The binder covers a largely hydrophobic surface on an SRPBCC family protein from Protaetiibacter, where aromatic side chains from the strands lie alongside loop leucines and a helix bearing a phenylalanine and two arginines. All structures and binding outcomes here are computed, and none has been tested experimentally.

Target sequence: MGEVSEAVFHIAARPRAVFDHLRDPRSYVGLSPLVVEARDIRTDDDGTVHYVAVERFRFLGFLRYDNRIRVTIRTVDAGGRLWVGGDVDSPGDVQLAYGYELTPDGHGTRLIDRIEVTAPWGLRRFALARASEVQHARGRILAERLGG

Starting binder: DDELLFLLLMLHLASQEYRRIVASGSDSPADREDLEGLRVFIVQQQAKIVKYLRKNYGEDAADAFRRAQ

Structure prediction before any mutation:
């Protein structure tokens, strides 16, 4: 069973604006801090969007590694619910399921950011720690982008 | 060589996390379990890298990596 991290953010933008931003793969460039490119964008017959995110890692002072991950985006826009989420398939048997629940919060949006990370034994807390760091950075950047 | 770079990245990130937990000074059962899991993973990852280097870059490269560990 996977490990879960959940964070709540306030975005000074209407829920529809946040929804439209988060369902666009290109928005994630720089929003997920390591992502430098979104490519191979396509939509399945059922409406699921697929793309490849290129994450750029720099380590040991000089090494650069571009990690290519497969991402899906699914949406719910029905019955008053606005949700954007999907799956990330990463090398090393790490899988991440993500979701953003969007509800009105005054003149803005309450965003509940939930991720579930599945990783091999011994790596679960490590993988969750990395994912949680990205989660919090993304929430901060999103609030800055849309809240002005 | 993406395969080698990926192996090195995984070793780097696991080692960084190991050091972070050690530096925290925590003695909790959860942190001890995490450290043991990371220790095992790091050893396995180092062995994978040595084997990969020996096969694809020769004994001198593998030896250099072992000395740097």
């Amino acid at each position: 069973m996977g490990e879960v991290s959940e964070a709540v953010f306030h975005i000074a933008a209407r829920p529809r604006a946040v929804f439209d931003h988060l369902r666009d793969p290109r928005s994630y460039v720089g929003l997920s801090p390591l992502v430098v490119e979104a490519r191979d964008i396509r939509t399945d017959d059922d409406g699921t969007v697929h793309y490849v995110a290129v994450e750029r890692f720099r380590f040991l002072g000089f090494l650069r590694y571009d990690n290519r991950i497969r991402v899906t985006i699914r949406t719910v826009d029905a019955g008053g619910r606005l949700w954007v989420g999907g799956d990330v398939d990463s090398p090393g048997d790490v899988q991440l399921a993500y979701g953003y629940e969007l509800t009105p919060d005054g003149h803005g949006t309450r965003l509940i950011d939930r991720i579930e990370v599945t990783a091999p034994w011994g790596l679960r807390r490590f993988a969750l720690a990395r994912a949680s760091e990205v989660q919090h950075a993304r929430g901060r950047i999103l609030a800055e982008r849309l809240g002005g | 060589d993406d395969e080698l770079l990926f192996l090195l990245l995984m070793l780097h990130l696991a080692s960084q996390e190991y050091r972070r937990i050690v530096a925290s000074g925590s003695d909790s059962p959860a942190d001890r379990e995490d450290l043991e899991g990371l220790r095992v993973f790091i050893v396995q990852q180092q062995a994978k890298i040595v084997k990969y280097l020996r096969k694809n870059y020769g004994e001198d490269a593998a030896d250099a990596f072992r000395r740097a560990q």

The binder's first helix lays L5, F6, L8, L9 and H12 over the region around target F57, F59 and Y65, while its L13 and E17 reach target F126. From the second helix, D34 pairs with target R125 and F41 rests on target L123. This design serves as the current lead.

The first candidate carries A14->R/F41->I and is predicted to underperform the current lead. Binder A14 only grazes target F126, so arginine brings bulk and charge to a hydrophobic spot, while isoleucine removes the ring that meets target L123. The candidate has no reliable modelled placement, and either mutation could be responsible.

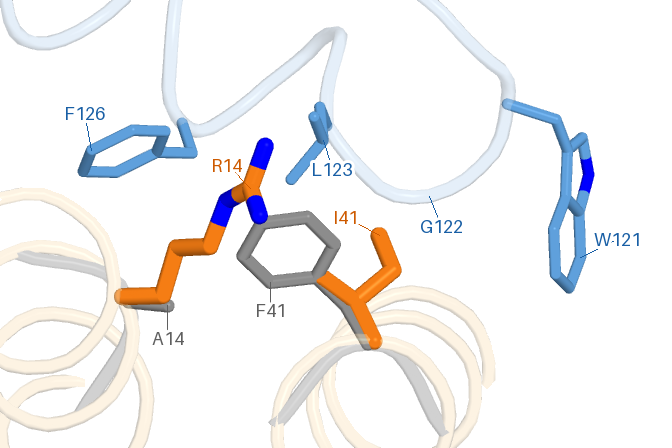
A14->R/F41->I is overlaid on the earlier pose near target W121, L123 and F126, with old side chains gray, new ones orange and target residues blue. Here and below, any dashes link polar atoms that lie close in one sampled model; a bond that most other predictions lack is treated as absent in the text.

It seems from the predictions that F41->Y binds less strongly than the current lead. Tyrosine adds just a hydroxyl to the ring lying against target L123. A leucine side chain offers that group no hydrogen bond, which may explain the loss, although the new geometry is uncertain.

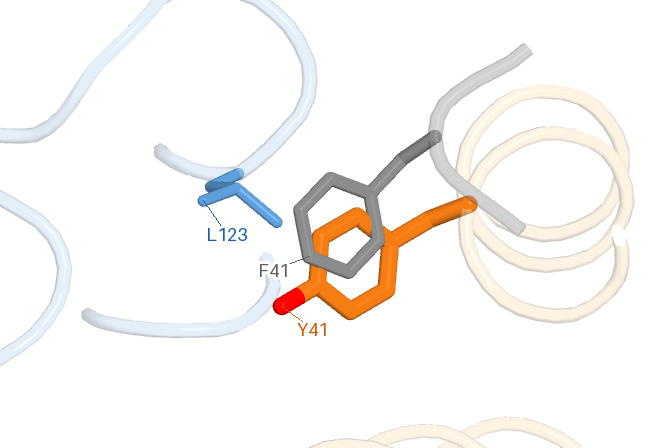
F41->Y is shown beside target L123.

With L13->M/Q45->I in place, the binder is expected to fall behind the current lead. Binder L13 sits against target F126, whereas Q45, in the second helix, has no lasting target contact. No dependable complex emerges, so the effects of the flexible methionine and the added hydrophobic isoleucine cannot be separated.

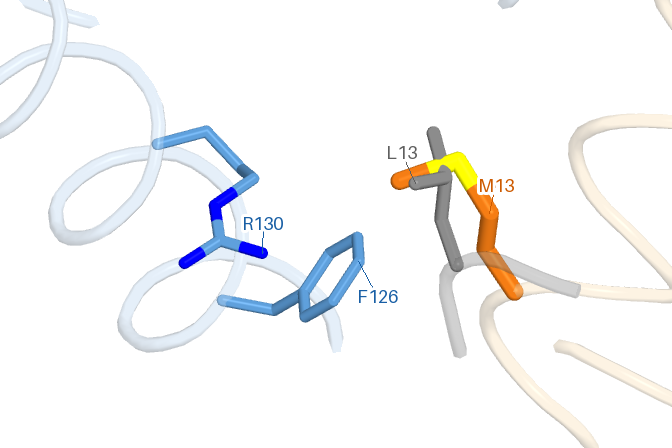
L13->M is shown near target F126 and R130.

The short version for L5->V: binding is predicted to worsen. Binder L5 touches both L63 and Y65 on the target's strands. Valine is shorter and less comfortable in a helix, so lost reach or a less stable helix is plausible, though its contacts are unresolved.

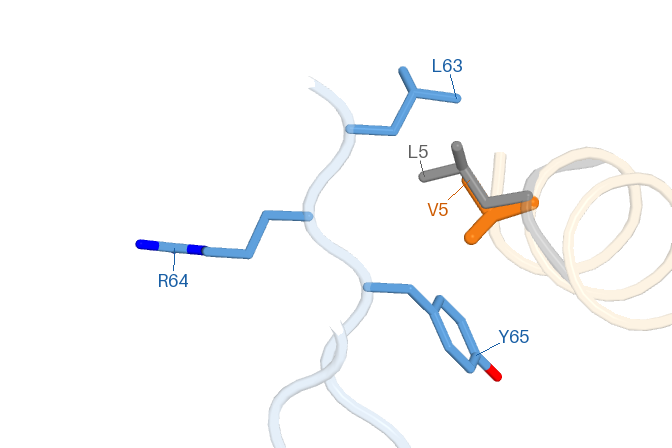
L5->V is overlaid on the earlier pose beside target L63, R64 and Y65.

For L8->R/L9->I, predicted binding moves downward. Both binder leucines lean on target F59, and L9 also meets F57 and Y65. Arginine adds charge by this aromatic patch, and isoleucine branches closer to the backbone than leucine. Either might spoil the fit, but the modelled placement is too uncertain to tell.

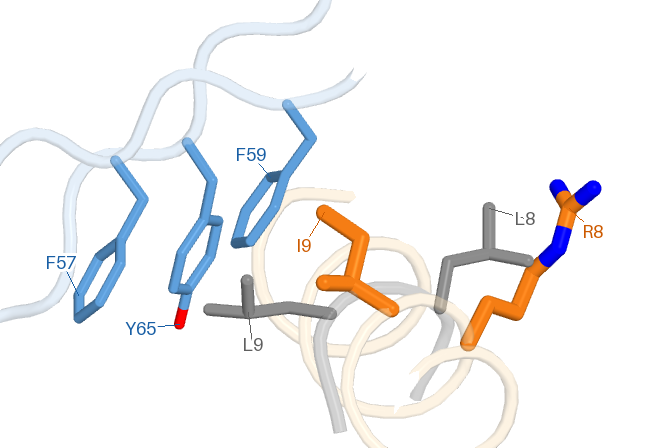
L8->R/L9->I is shown with target F57, F59 and Y65.

Next is the binder carrying D2->E, which trails the current lead in computed binding. Binder D2 lies against target Y65 at the start of the first helix. Glutamate keeps the charge and adds one methylene. The candidate finds no clear pose, and the contacts do not explain the decline.

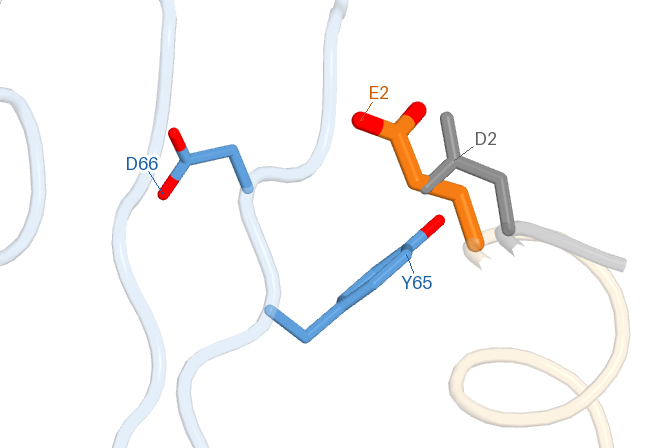
D2->E is shown beside target Y65 and D66.

The D2->R/L13->A variant seems, as modelled, to bind more weakly than the current lead. Arginine reverses the charge next to target Y65, and alanine removes most of the side chain that meets target F126. Lost hydrophobic contact is a reasonable guess, but neither mutation is isolated and the bound arrangement is unclear.

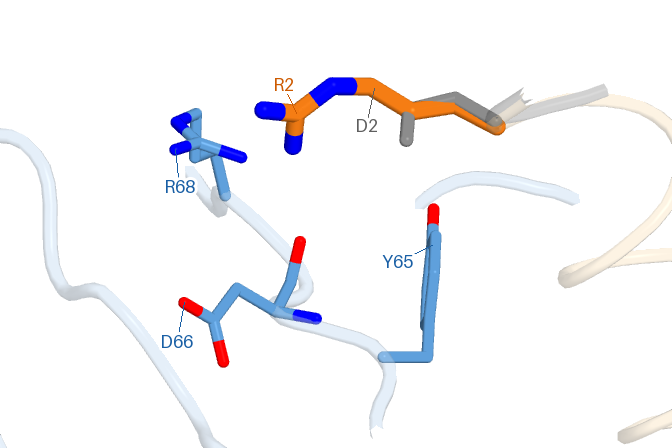
D2->R is overlaid on the earlier pose near target Y65, D66 and R68.

With L8->W/H12->I in place, the binder is predicted to underperform the current lead. Binder L8 and H12 share target F59 from neighbouring turns of the helix. Both replacements are hydrophobic, yet no convincing complex forms, suggesting that side-chain shape matters around this ring.

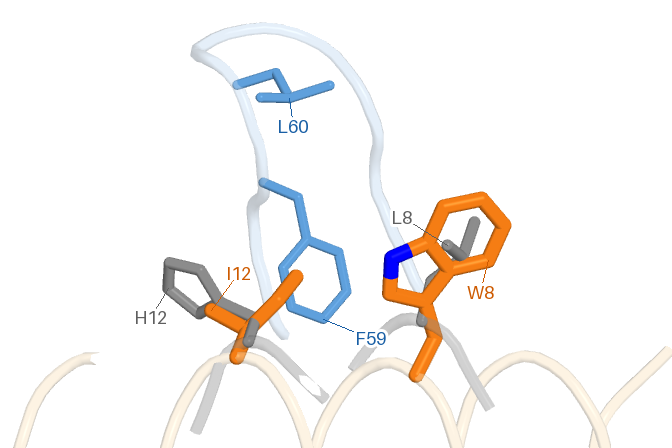
L8->W/H12->I is shown with target F59 and L60.

The short version for A14->V/E17->D: much better predicted binding. Where binder A14 only brushes target F126, valine settles against both L123 and F126. The shorter D17 keeps the contact with target F126 and the salt bridge to R130, and the backbone of binder A30 gains a hydrogen bond to target R125. Valine plausibly fills a small hydrophobic gap, although the pair must share the credit. This candidate becomes the current lead.

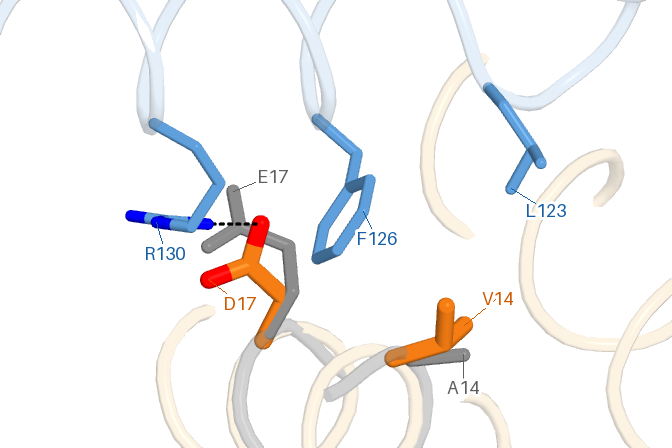
A14->V/E17->D is shown with target L123, F126 and R130.

For D2->E/L13->M, the direction of predicted binding is upward. In the current lead, binder D2 touches target Y65 and forms a salt bridge with R68, whereas E2 merely skims Y65. M13 keeps leucine's contact with target F126 and also reaches F57, linking the target's helix and strand surfaces.

That reach may drive the gain, since D2->E alone was unfavourable earlier. However, L13->M also appeared in a losing pair, so its value may depend on the surrounding sequence. Both mutations are carried forward in the current lead.

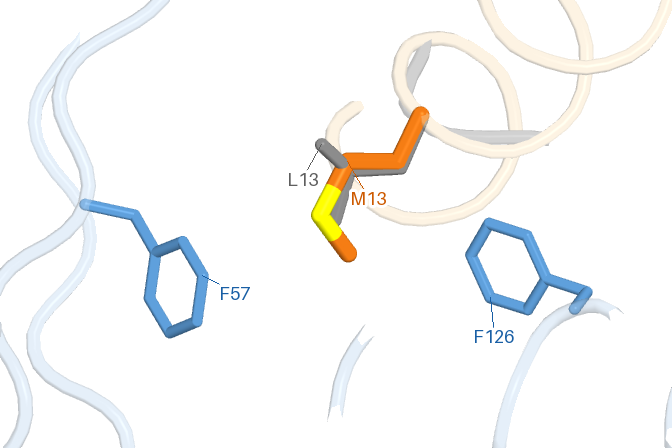
L13->M is shown with target F57 and F126.

Now the binder carries F6->M/L38->Q, and it is predicted to fall far short of the current lead. Binder F6 rests on target Y65 and P91, while L38 lightly touches target G122, L123 and F126. Losing a flat ring or putting an amide near hydrophobic groups could each be costly, though no trustworthy pose shows which.

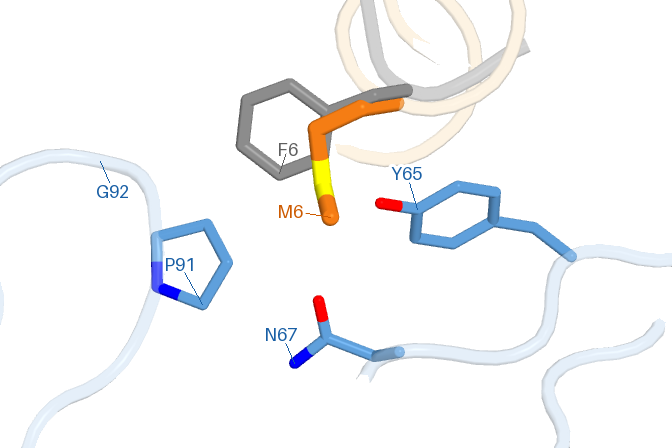
F6->M is overlaid on the earlier pose near target Y65, N67, P91 and G92.

It seems from modelling that F6->W/H12->L binds far less strongly than the current lead. Tryptophan enlarges the ring facing target Y65 and P91, and leucine replaces the histidine against target F59 and L60. The new contacts are undetermined, but keeping position 6 aromatic is evidently not enough for this pair.

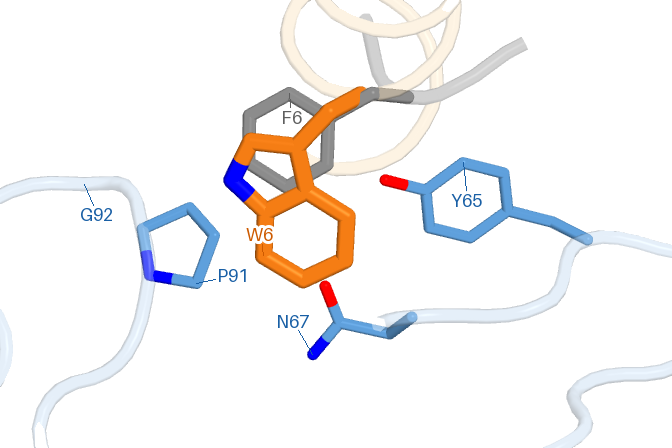
F6->W is shown near target Y65, N67, P91 and G92.

With L9->V/F41->Y in place, the binder is expected to lag far behind the current lead. V9 still meets target F59 and Y65 but loses F57, while Y41 stays on target L123. Elsewhere, binder L5, L8 and H12 lose target L63, F59 and L60, respectively. New contacts from binder F6 to target G92 and binder M13 to target F59 apparently do not compensate. The shorter valine may unsettle the first helix's packing, but F41->Y was already unfavourable alone and may contribute.

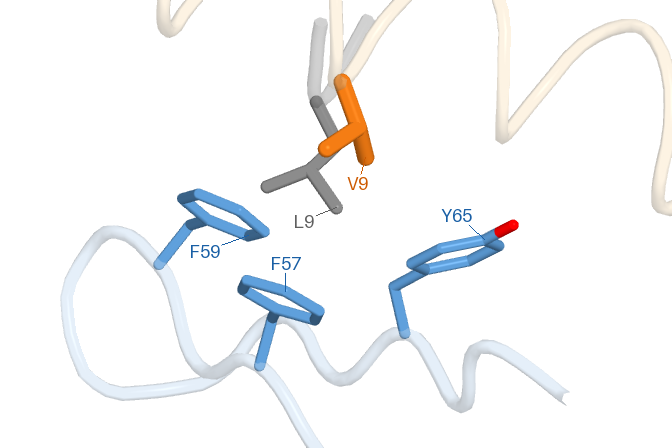
L9->V is shown with target F57, F59 and Y65.

In brief, M10->W/V14->W gives much worse predicted binding. Binder M10 only just reaches target L123, and V14 already fits against L123 and F126. Two large indole rings may overcrowd this region, an inference from the lead's structure because the candidate cannot be placed reliably.

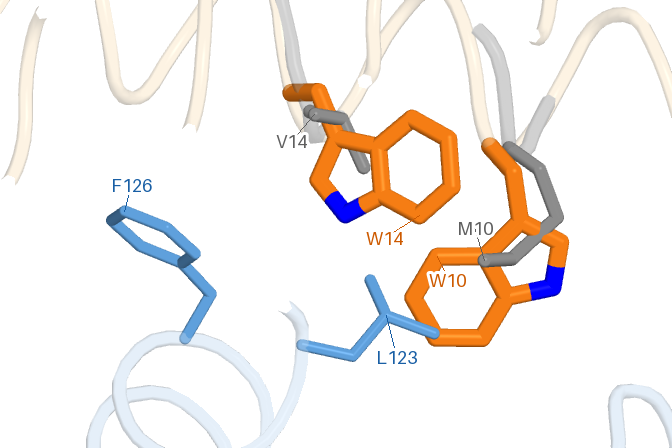
M10->W/V14->W is shown beside target L123 and F126.

For D34->Y, computed binding moves upward. Binder D34 forms a salt bridge with target R125. Tyrosine gives that up but stays against R125, adds contact with F126 and hydrogen bonds to the F126 backbone. These additions appear to outweigh both the lost charge pair and the loss of binder V14's contact with target L123. As the sole mutation, Y34 earns the credit and joins the current lead.

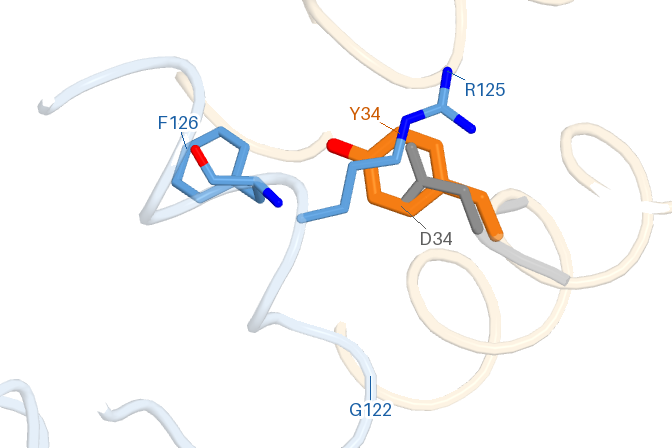
D34->Y is shown with target G122, R125 and F126.

Here the binder carries Y34->N/G37->L and is predicted to underperform the current lead by a wide margin. Asparagine lacks the reach and ring with which tyrosine engages target R125 and F126. Binder G37 sits at the edge of target W121 and G122, where leucine may lack room. Without a settled pose, both explanations remain open.

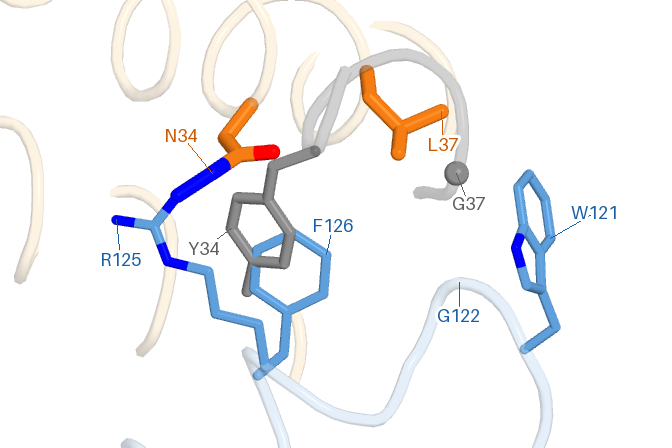
Y34->N/G37->L is shown with target W121, G122, R125 and F126.

The best design overall carries D2->E/L13->M/A14->V/E17->D/D34->Y. Its interface is modelled with confidence, and it is predicted to bind far better than the starting binder.

Final sequence: DEELLFLLLMLHMVSQDYRRIVASGSDSPADREYLEGLRVFIVQQQAKIVKYLRKNYGEDAADAFRRAQ

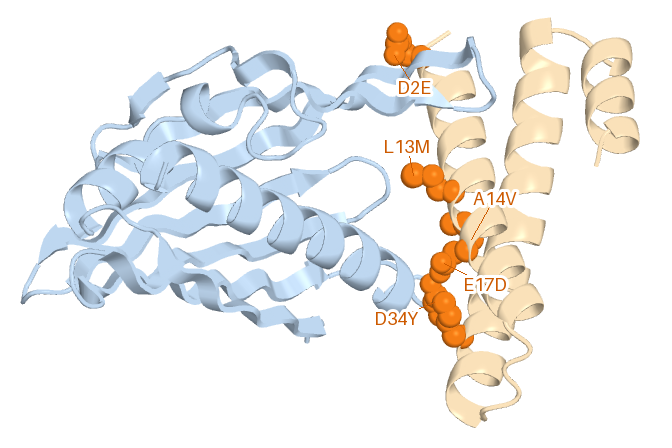
The whole final complex is shown with the target pale blue, the binder pale orange and the side chains that differ from the start as orange spheres.

On the target's strands and nearby loops, the predictions favour a closely fitted, mostly hydrophobic helix face. Binder L5, L8 and L9 supply leucines for target F57, F59, L63 and Y65. Binder F6 sets a ring against target Y65, P91 and G92, and binder H12 covers target F59 and L60. A flexible M13 spans target F57 and F126.

Around target F126, they favour a small hydrophobic residue at binder position 14, an acid at 17 to pair with target R130, and a tyrosine at 34 that offers both a ring and a hydrogen bond. Binder D31 provides a salt bridge to target R125, while binder V40 and F41 cover target W121 and L123.

The predictions argue most directly against shortening L5 to valine or adding a hydroxyl to F41. Paired mutations suggest, less firmly, avoiding beta-branched residues at 9, arginine at 8 or 14, tryptophan along the first helix's contact face and bulk at 37. A mutation that loses in one sequence can still be worth revisiting once the lead has changed.